# Design review: a minibinder against A-type ATP synthase subunit D

Target sequence, A-type ATP synthase subunit D: MALLRVNPTRMALMDLKRRAKSAKRGHKLLKDKQDGLMQQFMSIIREAKTLRERVEEQLGDAFRAFLFASMWLSDAQLKNALSSPEAKISLSVQTKNVMSVRIPFFEIKKEGNIKNYGFVGTNALLDQAVEKFDELFEILIQLAQIEKQAESMAIELETTRRRVNALEYKMIPDMTETIKYITMKLDESERAGIISTMKIKAEMEK

Starting binder, 80 residues: GITRNGRTERQERDEMDEFEKWMAYFERLEPREIELRPEMLAALGSDEDELSDDELEEMFATIFVIAVTENTIATKFFGL

The predicted pose of the binder on its target:
């Protein structure tokens, strides 16, 4: 801990006490915010973990469906069926404030037809695989959304944590030690002045 | 002991450990296996100042989706 460089006057002491009281109140408010943000972050990542498990399962299902479809098609048939996509996908973002954190929401816009490949028999198996990948894409966007929300919350939590630590381990202790020092110096000066006044009075009464 | 919100010191440590793991995860996210569109590559390289704030936000959201998708595929099939 280090003493702040402040002249030991009564006005400086009063100002420093006021600033220390304000810092202690700010520390409490930030600590409460940190605890709230941590609870929200834990809730968000719990949902993200659950959603991640579903995505991994559906990813496996989609690949298995594609492998089954590919067993009955030549490489040329698969390449021709998949090489001319008529679908277009775009992503838009909306942001909402939750507890002073900007949280993004993703919206998908799909244009065109993803099932334009036209062979009997191959359509049935390939249709199933394409449908599973389409479902997978929807839940992948949901996963990315919640992970981005978790990231936004984590950044605010880290910023808040740093502010709490600065107050707790640096600013408040330094102010407290400086207040003690200035109080001691002012008390010493007051006692010295009283003794000098008593000596002058005693000498004048001779 | 127990904190102001009723959590134990162990619970707070476990939460902080989990938070640190997620921060490390977010720091390492990058798209590596999916080709970015030419306009996105150009924006990352030289033209970022010419995009509106909305366009930049949508670009970074798209990059984030790609990174999450790549990480999910890598985790499922390669144990990463």
């Amino acid at each position: 801990m280090a003493l702040l460089r402040v002249n030991p006057t009564r006005m400086a002491l009063m100002d420093l006490k006021r600033r220390a009281k304000s810092a202690k109140r700010g520390h409490k408010l930030l600590k409460d915010k940190q605890d709230g943000l941590m609870q929200q972050f834990m809730s968000i990542i719990r949902e993200a973990k659950t959603l991640r498990e579903r995505v991994e399962e559906q990813l496996g299902d989609a690949f298995r469906a594609f492998l089954f479809a590919s067993m009955w098609l030549s490489d040329a048939q698969l390449k021709n069926a998949l090489s001319s996509p008529e679908a277009k996908i775009s992503l838009s973002v909306q942001t909402k404030n939750v507890m002073s954190v900007r949280i993004p929401f993703f919206e998908i816009k799909k244009e065109g037809n993803i099932k334009n490949y036209g062979f009997v028999g191959t359509n049935a198996l390939l249709d199933q695989a394409v449908e599973k990948f389409d479902e997978l894409f929807e839940i992948l966007i949901q996963l990315a959304q919640i992970e981005k929300q978790a990231e936004s919350m984590a950044i605010e939590l880290e910023t808040t944590r740093r502010r709490v630590n600065a107050l707790e381990y640096k600013m408040i202790p330094d102010m407290t030690e400086t207040i003690k020092y200035i109080t001691m110096k002012l008390d010493e000066s007051e006692r010295a002045g009283i003794i000098s006044t008593m000596k002058i009075k005693a000498e004048m009464e001779k | 002991g127990i904190t102001r919100n009723g959590r134990t010191e162990r619970q707070e440590r476990d939460e902080m450990d989990e938070f640190e793991k997620w921060m490390a995860y977010f720091e390492r996210l990058e798209p590596r296996e999916i080709e970015l569109r030419p306009e996105m590559l150009a924006a990352l390289g030289s033209d970022e100042d010419e995009l509106s704030d909305d366009e930049l936000e949508e670009m970074f959201a798209t990059i984030f989706v790609i990174a999450v998708t790549e990480n999910t595929i890598a985790t499922k099939f390669f144990g990463l």

The site is mostly helical. Binder helix 1 lies across a hydrophobic surface formed by target Met38, Phe41, Met42, Ile45, Ala154 and Leu157, bordered by the charged Lys49, Arg52, Glu147, Glu151 and Arg161. Binder helix 2 runs from the target's strand residues Ser92, Val93 and Phe106, over Leu143 and Ala144, to Leu59 and Phe63.

All structures here are computed models, and the binding outcomes drawn from them are predictions rather than measurements. Each round makes one substitution in the incumbent, the best design so far, and is judged against it.

## Round 1: V68A

Predicted affinity for the target is reduced after V68A. Binder Val68, in helix 2, rests against target Leu143, Ala144 and Glu147. Alanine no longer reaches Leu143 and only grazes the other two, while neighboring binder Phe64 and Val65 also lose some packing. The valine's methyl groups probably fill space that helps seat this stretch of helix. Val68 stays.

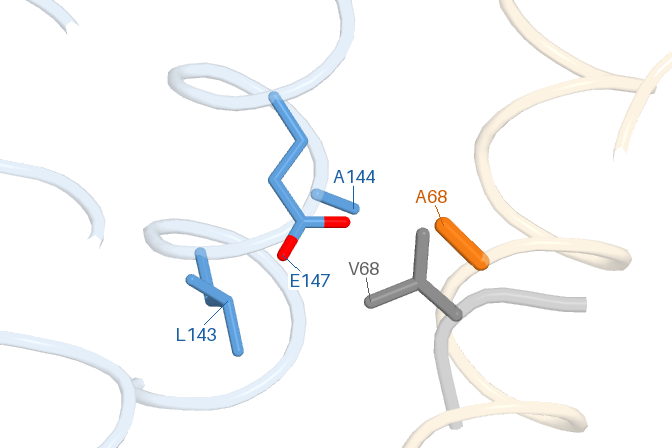
V68A beside target Leu143, Ala144 and Glu147, with the old side chain in gray, the new one in orange and target residues in blue. Dashes in these pictures mark polar contacts in a single prediction; the description keeps to bonds found in a majority of the models.

## Round 2: T72V

With T72V, predicted binding improves over the incumbent. Binder Thr72, in helix 2, sits loosely among target Val55, Glu56, Leu59 and Leu143. Valine keeps the branched shape but trades the hydroxyl for a methyl, and it settles against Val55. Elsewhere, binder Asn71 gains a hydrogen bond to target Arg52, and binder Arg7 a salt bridge to target Asp35. A nonpolar side chain seems the better match for this largely hydrophobic patch. T72V is carried forward.

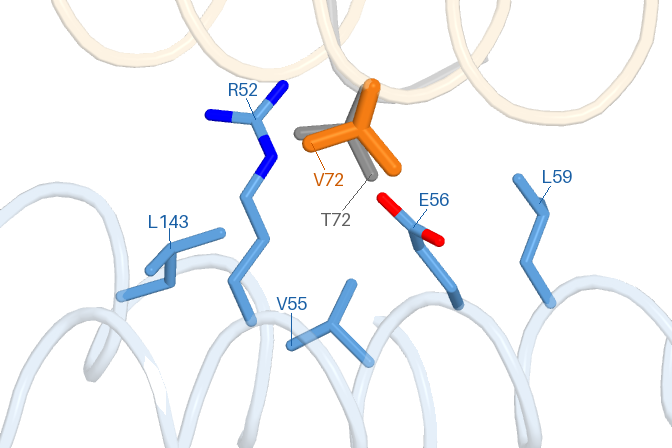
T72V among target Arg52, Val55, Glu56, Leu59 and Leu143.

## Round 3: E20R

In this binder, E20R is not predicted to alter binding. Binder Glu20, in helix 1, pairs with target Arg161 in the starting model but only brushes it in the incumbent. Arginine puts like charges close together at no evident cost, perhaps because both long side chains can turn toward solvent. The incumbent keeps Glu20.

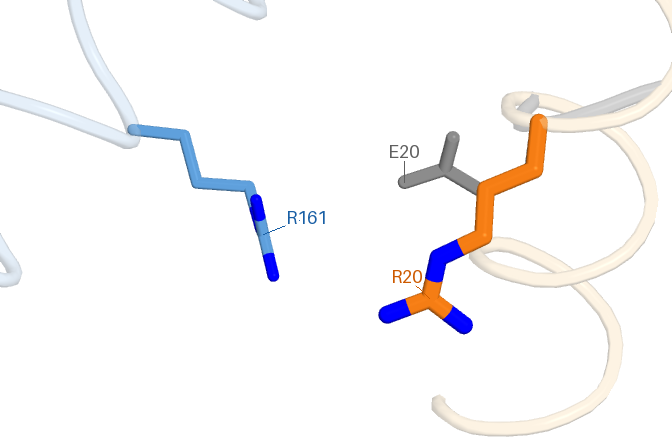
E20R next to target Arg161.

## Round 4: E30R

After E30R, modeled affinity for the target is improved. Binder Glu30, in helix 1, has no lasting contact with the target, whereas arginine forms a salt bridge with target Glu151. Replacing a negative charge with a positive one near this carboxylate is the likely source of the gain.

Other contacts adjust too. Binder Trp22 trades target Lys49 for Ala48, binder Glu57 engages target Val93 and Thr95, and binder Val68 keeps its packing only with target Leu143. E30R joins T72V in the incumbent.

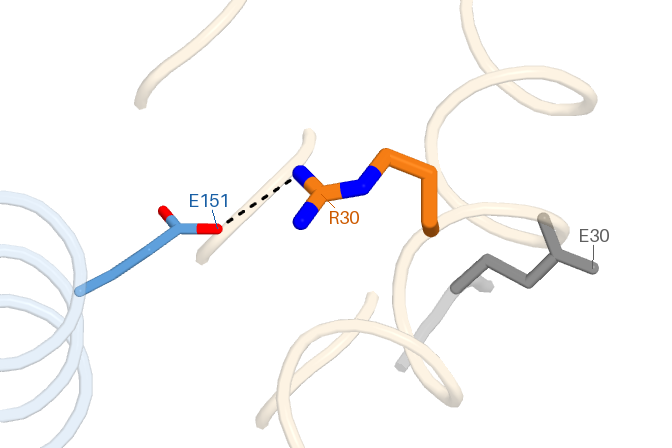
E30R and target Glu151, with the earlier binder overlaid on the new pose.

## Round 5: E33R

With E33R, predicted binding deteriorates sharply versus the incumbent. Binder Glu33, in helix 1, lies near the like-charged target Glu151. Arginine turns that into a salt bridge but also approaches the positive target Lys148. The pose shifts, and binder Trp22 and Phe26 both come off target Glu147. The new repulsion and the disturbed aromatic packing may together outweigh the added ion pair. Glu33 is retained.

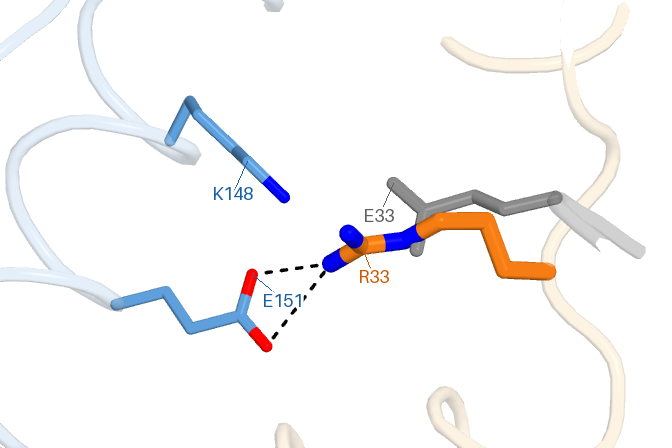
E33R with target Lys148 and Glu151.

## Round 6: T3E

T3E leaves this binder's expected binding about where it was. Position 3 lies in the binder's N-terminal loop, and neither threonine nor glutamate makes a persistent contact with the target. The added charge appears to have nothing to act on, and the substitution is not kept.

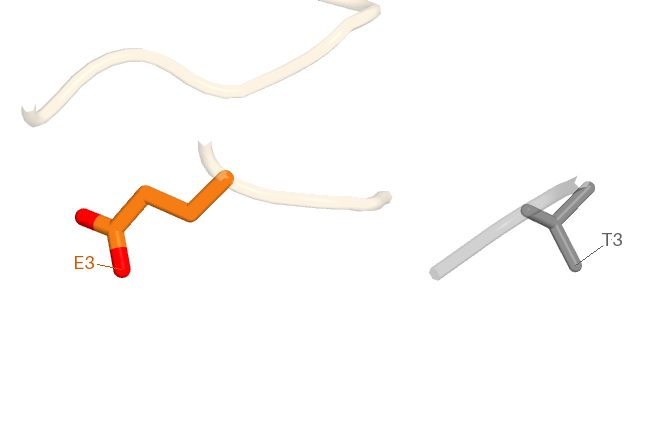
T3E, with the earlier binder overlaid on the new pose and no target residue near enough to draw.

## Round 7: E57M

Computed affinity for the target is greatly reduced after E57M. Binder Glu57, in helix 2, leans on target Val93 and hydrogen-bonds to Thr95 in the same strand. Methionine holds neither contact, the pose moves, and binder Glu58 leaves target Ser92. In helix 1, binder Trp22 and Phe26 lose target Glu147. A polar side chain may help align the binder along this strand in a way that methionine cannot. Glu57 stays.

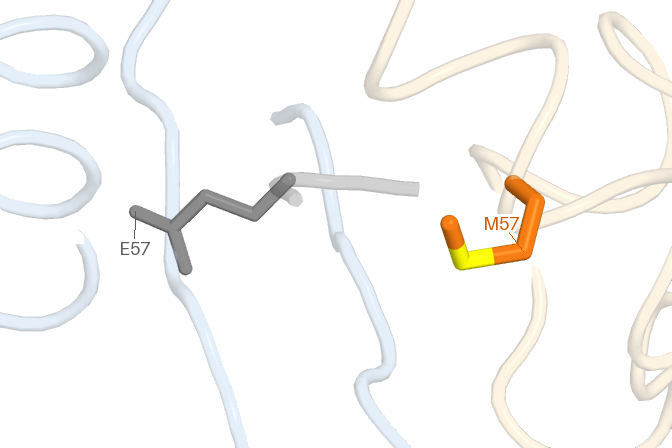
E57M, with the earlier binder superimposed on the new pose and no target residue in drawing range.

## Round 8: K76F

With K76F, predicted binding holds steady versus the incumbent. Binder Lys76, late in helix 2, lies against target Glu56 and Leu59. Phenylalanine keeps both and adds target Gly60, but binder Thr69 loses target Leu140 and binder Phe77 loses target Leu59. The ring seems to redistribute packing without a net benefit, so Lys76 remains.

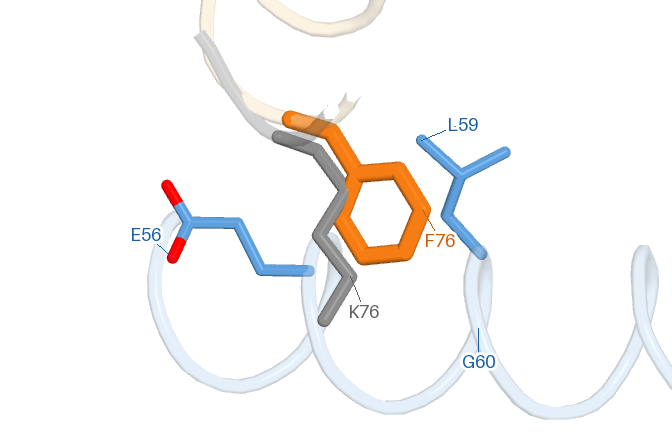
K76F against target Glu56, Leu59 and Gly60.

## Round 9: T69E

In this binder, T69E is predicted to reduce binding severely. Binder Thr69, in helix 2, sits against target Leu140. The glutamate variant cannot be placed reliably on the target, so its contacts cannot be read. A plausible cause is that a longer, charged side chain is forced against a hydrophobic surface, where it would shed water without finding a partner. Thr69 is kept.

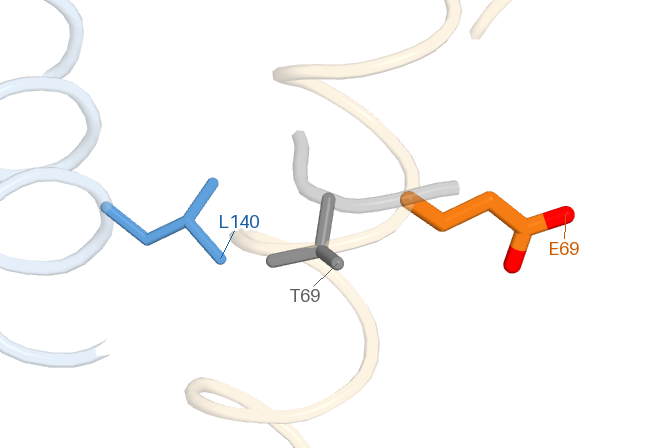
T69E and target Leu140, with the variant overlaid on the earlier design's pose.

## Round 10: L41N

Predicted affinity for the target is essentially unchanged after L41N. Neither leucine nor asparagine engages the target from this position in binder helix 1. The variant also loses the contacts of binder Glu57 with target Val93 and Thr95, which suggests that losing them does not by itself explain the E57M result. The incumbent stands.

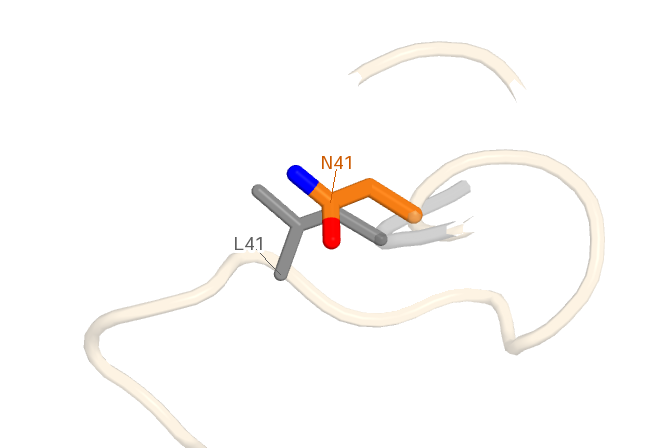
L41N, with no target residue close enough to show.

## Round 11: F60D

With F60D, modeled binding stays level with the incumbent. Binder Phe60 is in helix 2, next to interface residues, but has no stable target contact, and neither does aspartate. That probably explains why so drastic a chemical change is tolerated, though the result does not establish whether the binder's own fold is as stable. Phe60 remains.

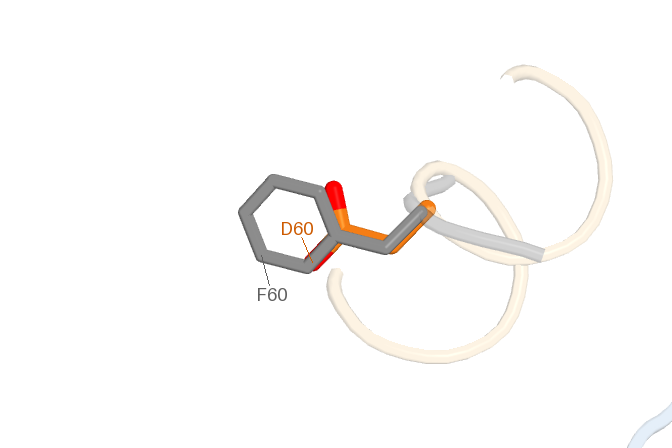
F60D, with no target residue within drawing distance.

## Round 12: F77P

In this binder, F77P makes no clear difference to predicted binding. Binder Phe77, at the far end of helix 2, covers target Leu59 and Phe63. Proline gives up both, and binder Glu57 again lets go of target Val93 and Thr95. The ring's packing appears dispensable, and a proline this near the C-terminus may disturb little of the helix. The substitution is not adopted.

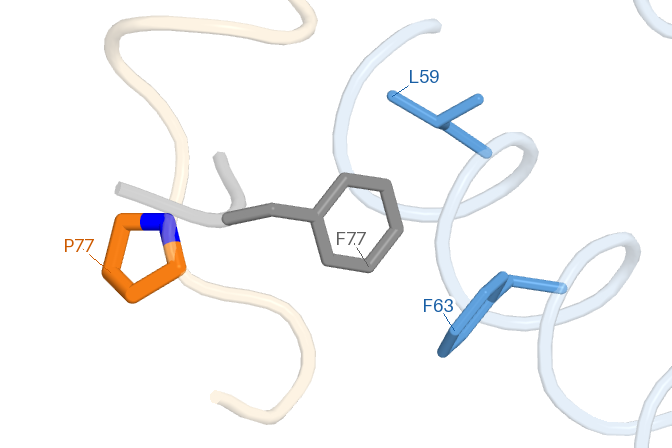
F77P beside target Leu59 and Phe63.

## Round 13: F19L

Expected affinity for the target is about the same after F19L. Binder Phe19, in helix 1, nestles among target Phe41, Ala154, Leu157 and Glu158. Leucine keeps the first three and exchanges Glu158 for target Met38. This patch seems to accept hydrophobic bulk whether or not it is aromatic. The incumbent keeps Phe19.

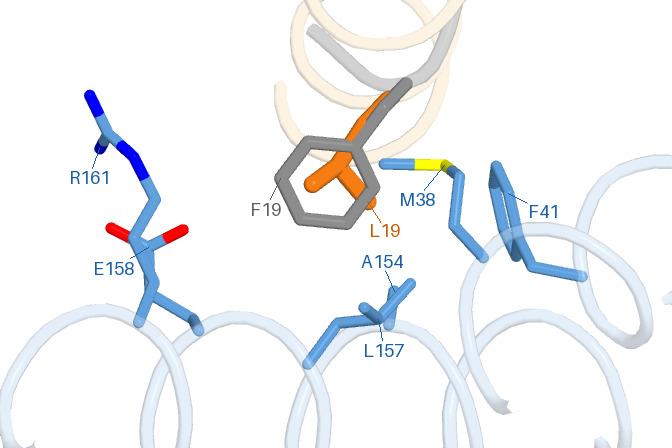
F19L among target Met38, Phe41, Ala154, Leu157, Glu158 and Arg161.

## Round 14: Y25H

With Y25H, computed binding holds steady against the incumbent. Binder Tyr25, in helix 1, hydrogen-bonds to target Arg52 and Glu147 and also rests on the latter. Histidine retains only the hydrogen bond to Glu147, while binder Val68 regains target Ala144. A smaller polar ring that still reaches the carboxylate is apparently enough. Tyr25 stays.

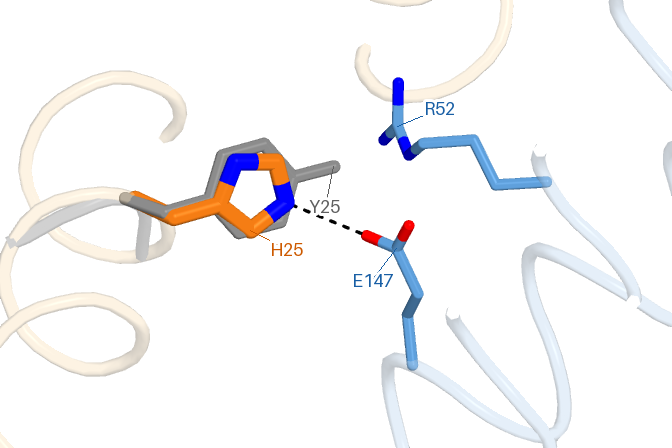
Y25H with target Arg52 and Glu147.

## Round 15: F64Y

In this binder, F64Y is not expected to alter binding. Binder Phe64, in helix 2, lies over target Ala144, Glu147 and Lys148, and tyrosine contacts the same residues. Binder Phe26, Glu57 and Val65 each lose an interaction without an evident penalty. The ring is preserved, and the charged surroundings can probably accommodate its hydroxyl. Phe64 is retained.

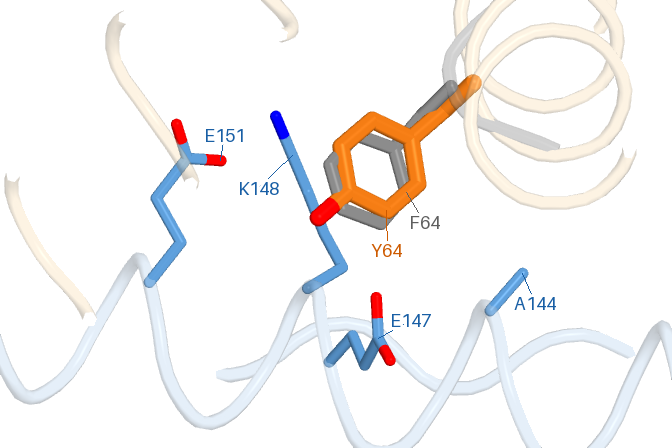
F64Y near target Ala144, Glu147, Lys148 and Glu151.

## Round 16: F77E

Predicted affinity for the target falls steeply after F77E. Like proline, glutamate at binder position 77 abandons target Leu59 and Phe63, but this time the pose changes. Binder Tyr25 loses its hydrogen bond to target Arg52, and binder Phe60 comes against target Ile89 and Phe137. Since proline is tolerated, removal of the ring is not a sufficient explanation. More likely, a negative charge is unwelcome beside this hydrophobic patch. Phe77 stays.

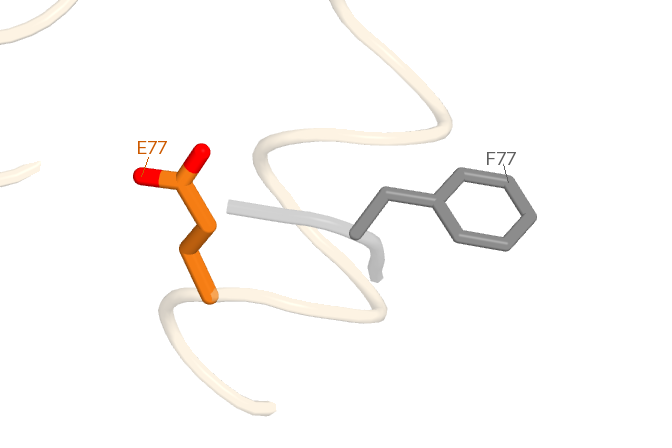
F77E, with the earlier binder overlaid on the new pose and no target residue near enough to show.

## Round 17: F64I

With F64I, modeled binding deteriorates greatly versus the incumbent. Isoleucine at binder position 64 loses the ring's contacts with target Ala144, Glu147 and Lys148 and merely skims target Leu140. The binder shifts, and its Trp22 and Tyr25 lose their packing against target Glu147. Taken with F64Y, this suggests that the position needs the reach and flat face of an aromatic ring, which a shorter, branched hydrophobe cannot supply. Phe64 is kept.

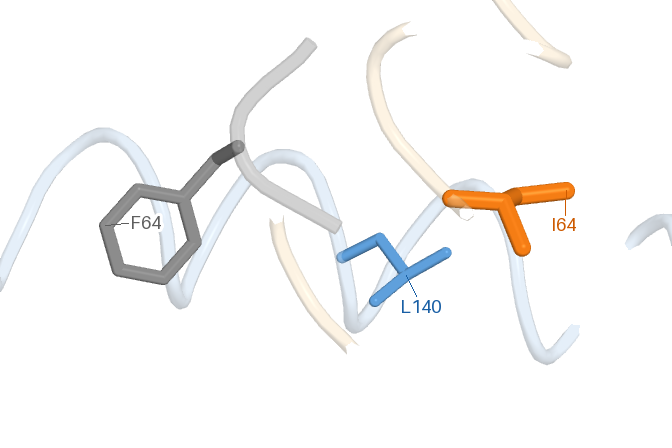
F64I and target Leu140, with the earlier binder superimposed on the new pose.

## The resulting design

The best design is T72V+E30R. Its predicted binding is far better than that of the starting binder, and its interface is modeled with confidence.

Final sequence: GITRNGRTERQERDEMDEFEKWMAYFERLRPREIELRPEMLAALGSDEDELSDDELEEMFATIFVIAVTENVIATKFFGL

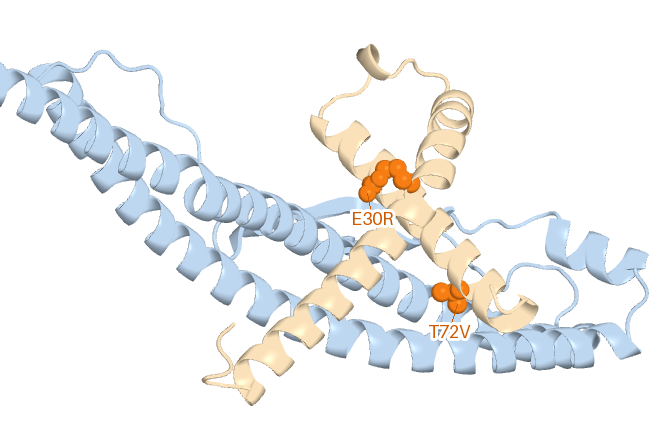
The whole final complex, with the target in pale blue, the binder in pale orange and the side chains of binder Arg30 and Val72 as orange spheres.

## What this target wants from a binder

The predictions favor a closely fitted, largely nonpolar face on binder helix 2. Position 64 needs an aromatic ring over target Ala144, Glu147 and Lys148. Valine does better than alanine at binder position 68, beside target Leu143, and better than threonine at 72, beside target Val55. Binder Thr69 and Glu57 are worth preserving, although only one alternative is tested at each.

On binder helix 1, the models favor arginine at position 30 to pair with target Glu151. Binder position 19 accepts phenylalanine or leucine, and 25 accepts tyrosine or histidine as a hydrogen-bond partner for target Glu147. Binder Trp22 and Phe26 also pack broadly against the target, but neither is tested directly. The substitutions at binder positions 3, 20, 41, 60 and 76 make little predicted difference.

The predictions argue against glutamate at binder positions 69 and 77, which face hydrophobic target residues, and against methionine at 57, isoleucine at 64 or alanine at 68. They also disfavor arginine at binder position 33, which reaches the same target Glu151 as binder Arg30 but comes close to target Lys148. A new charge should suit its neighbors as well as its salt-bridge partner.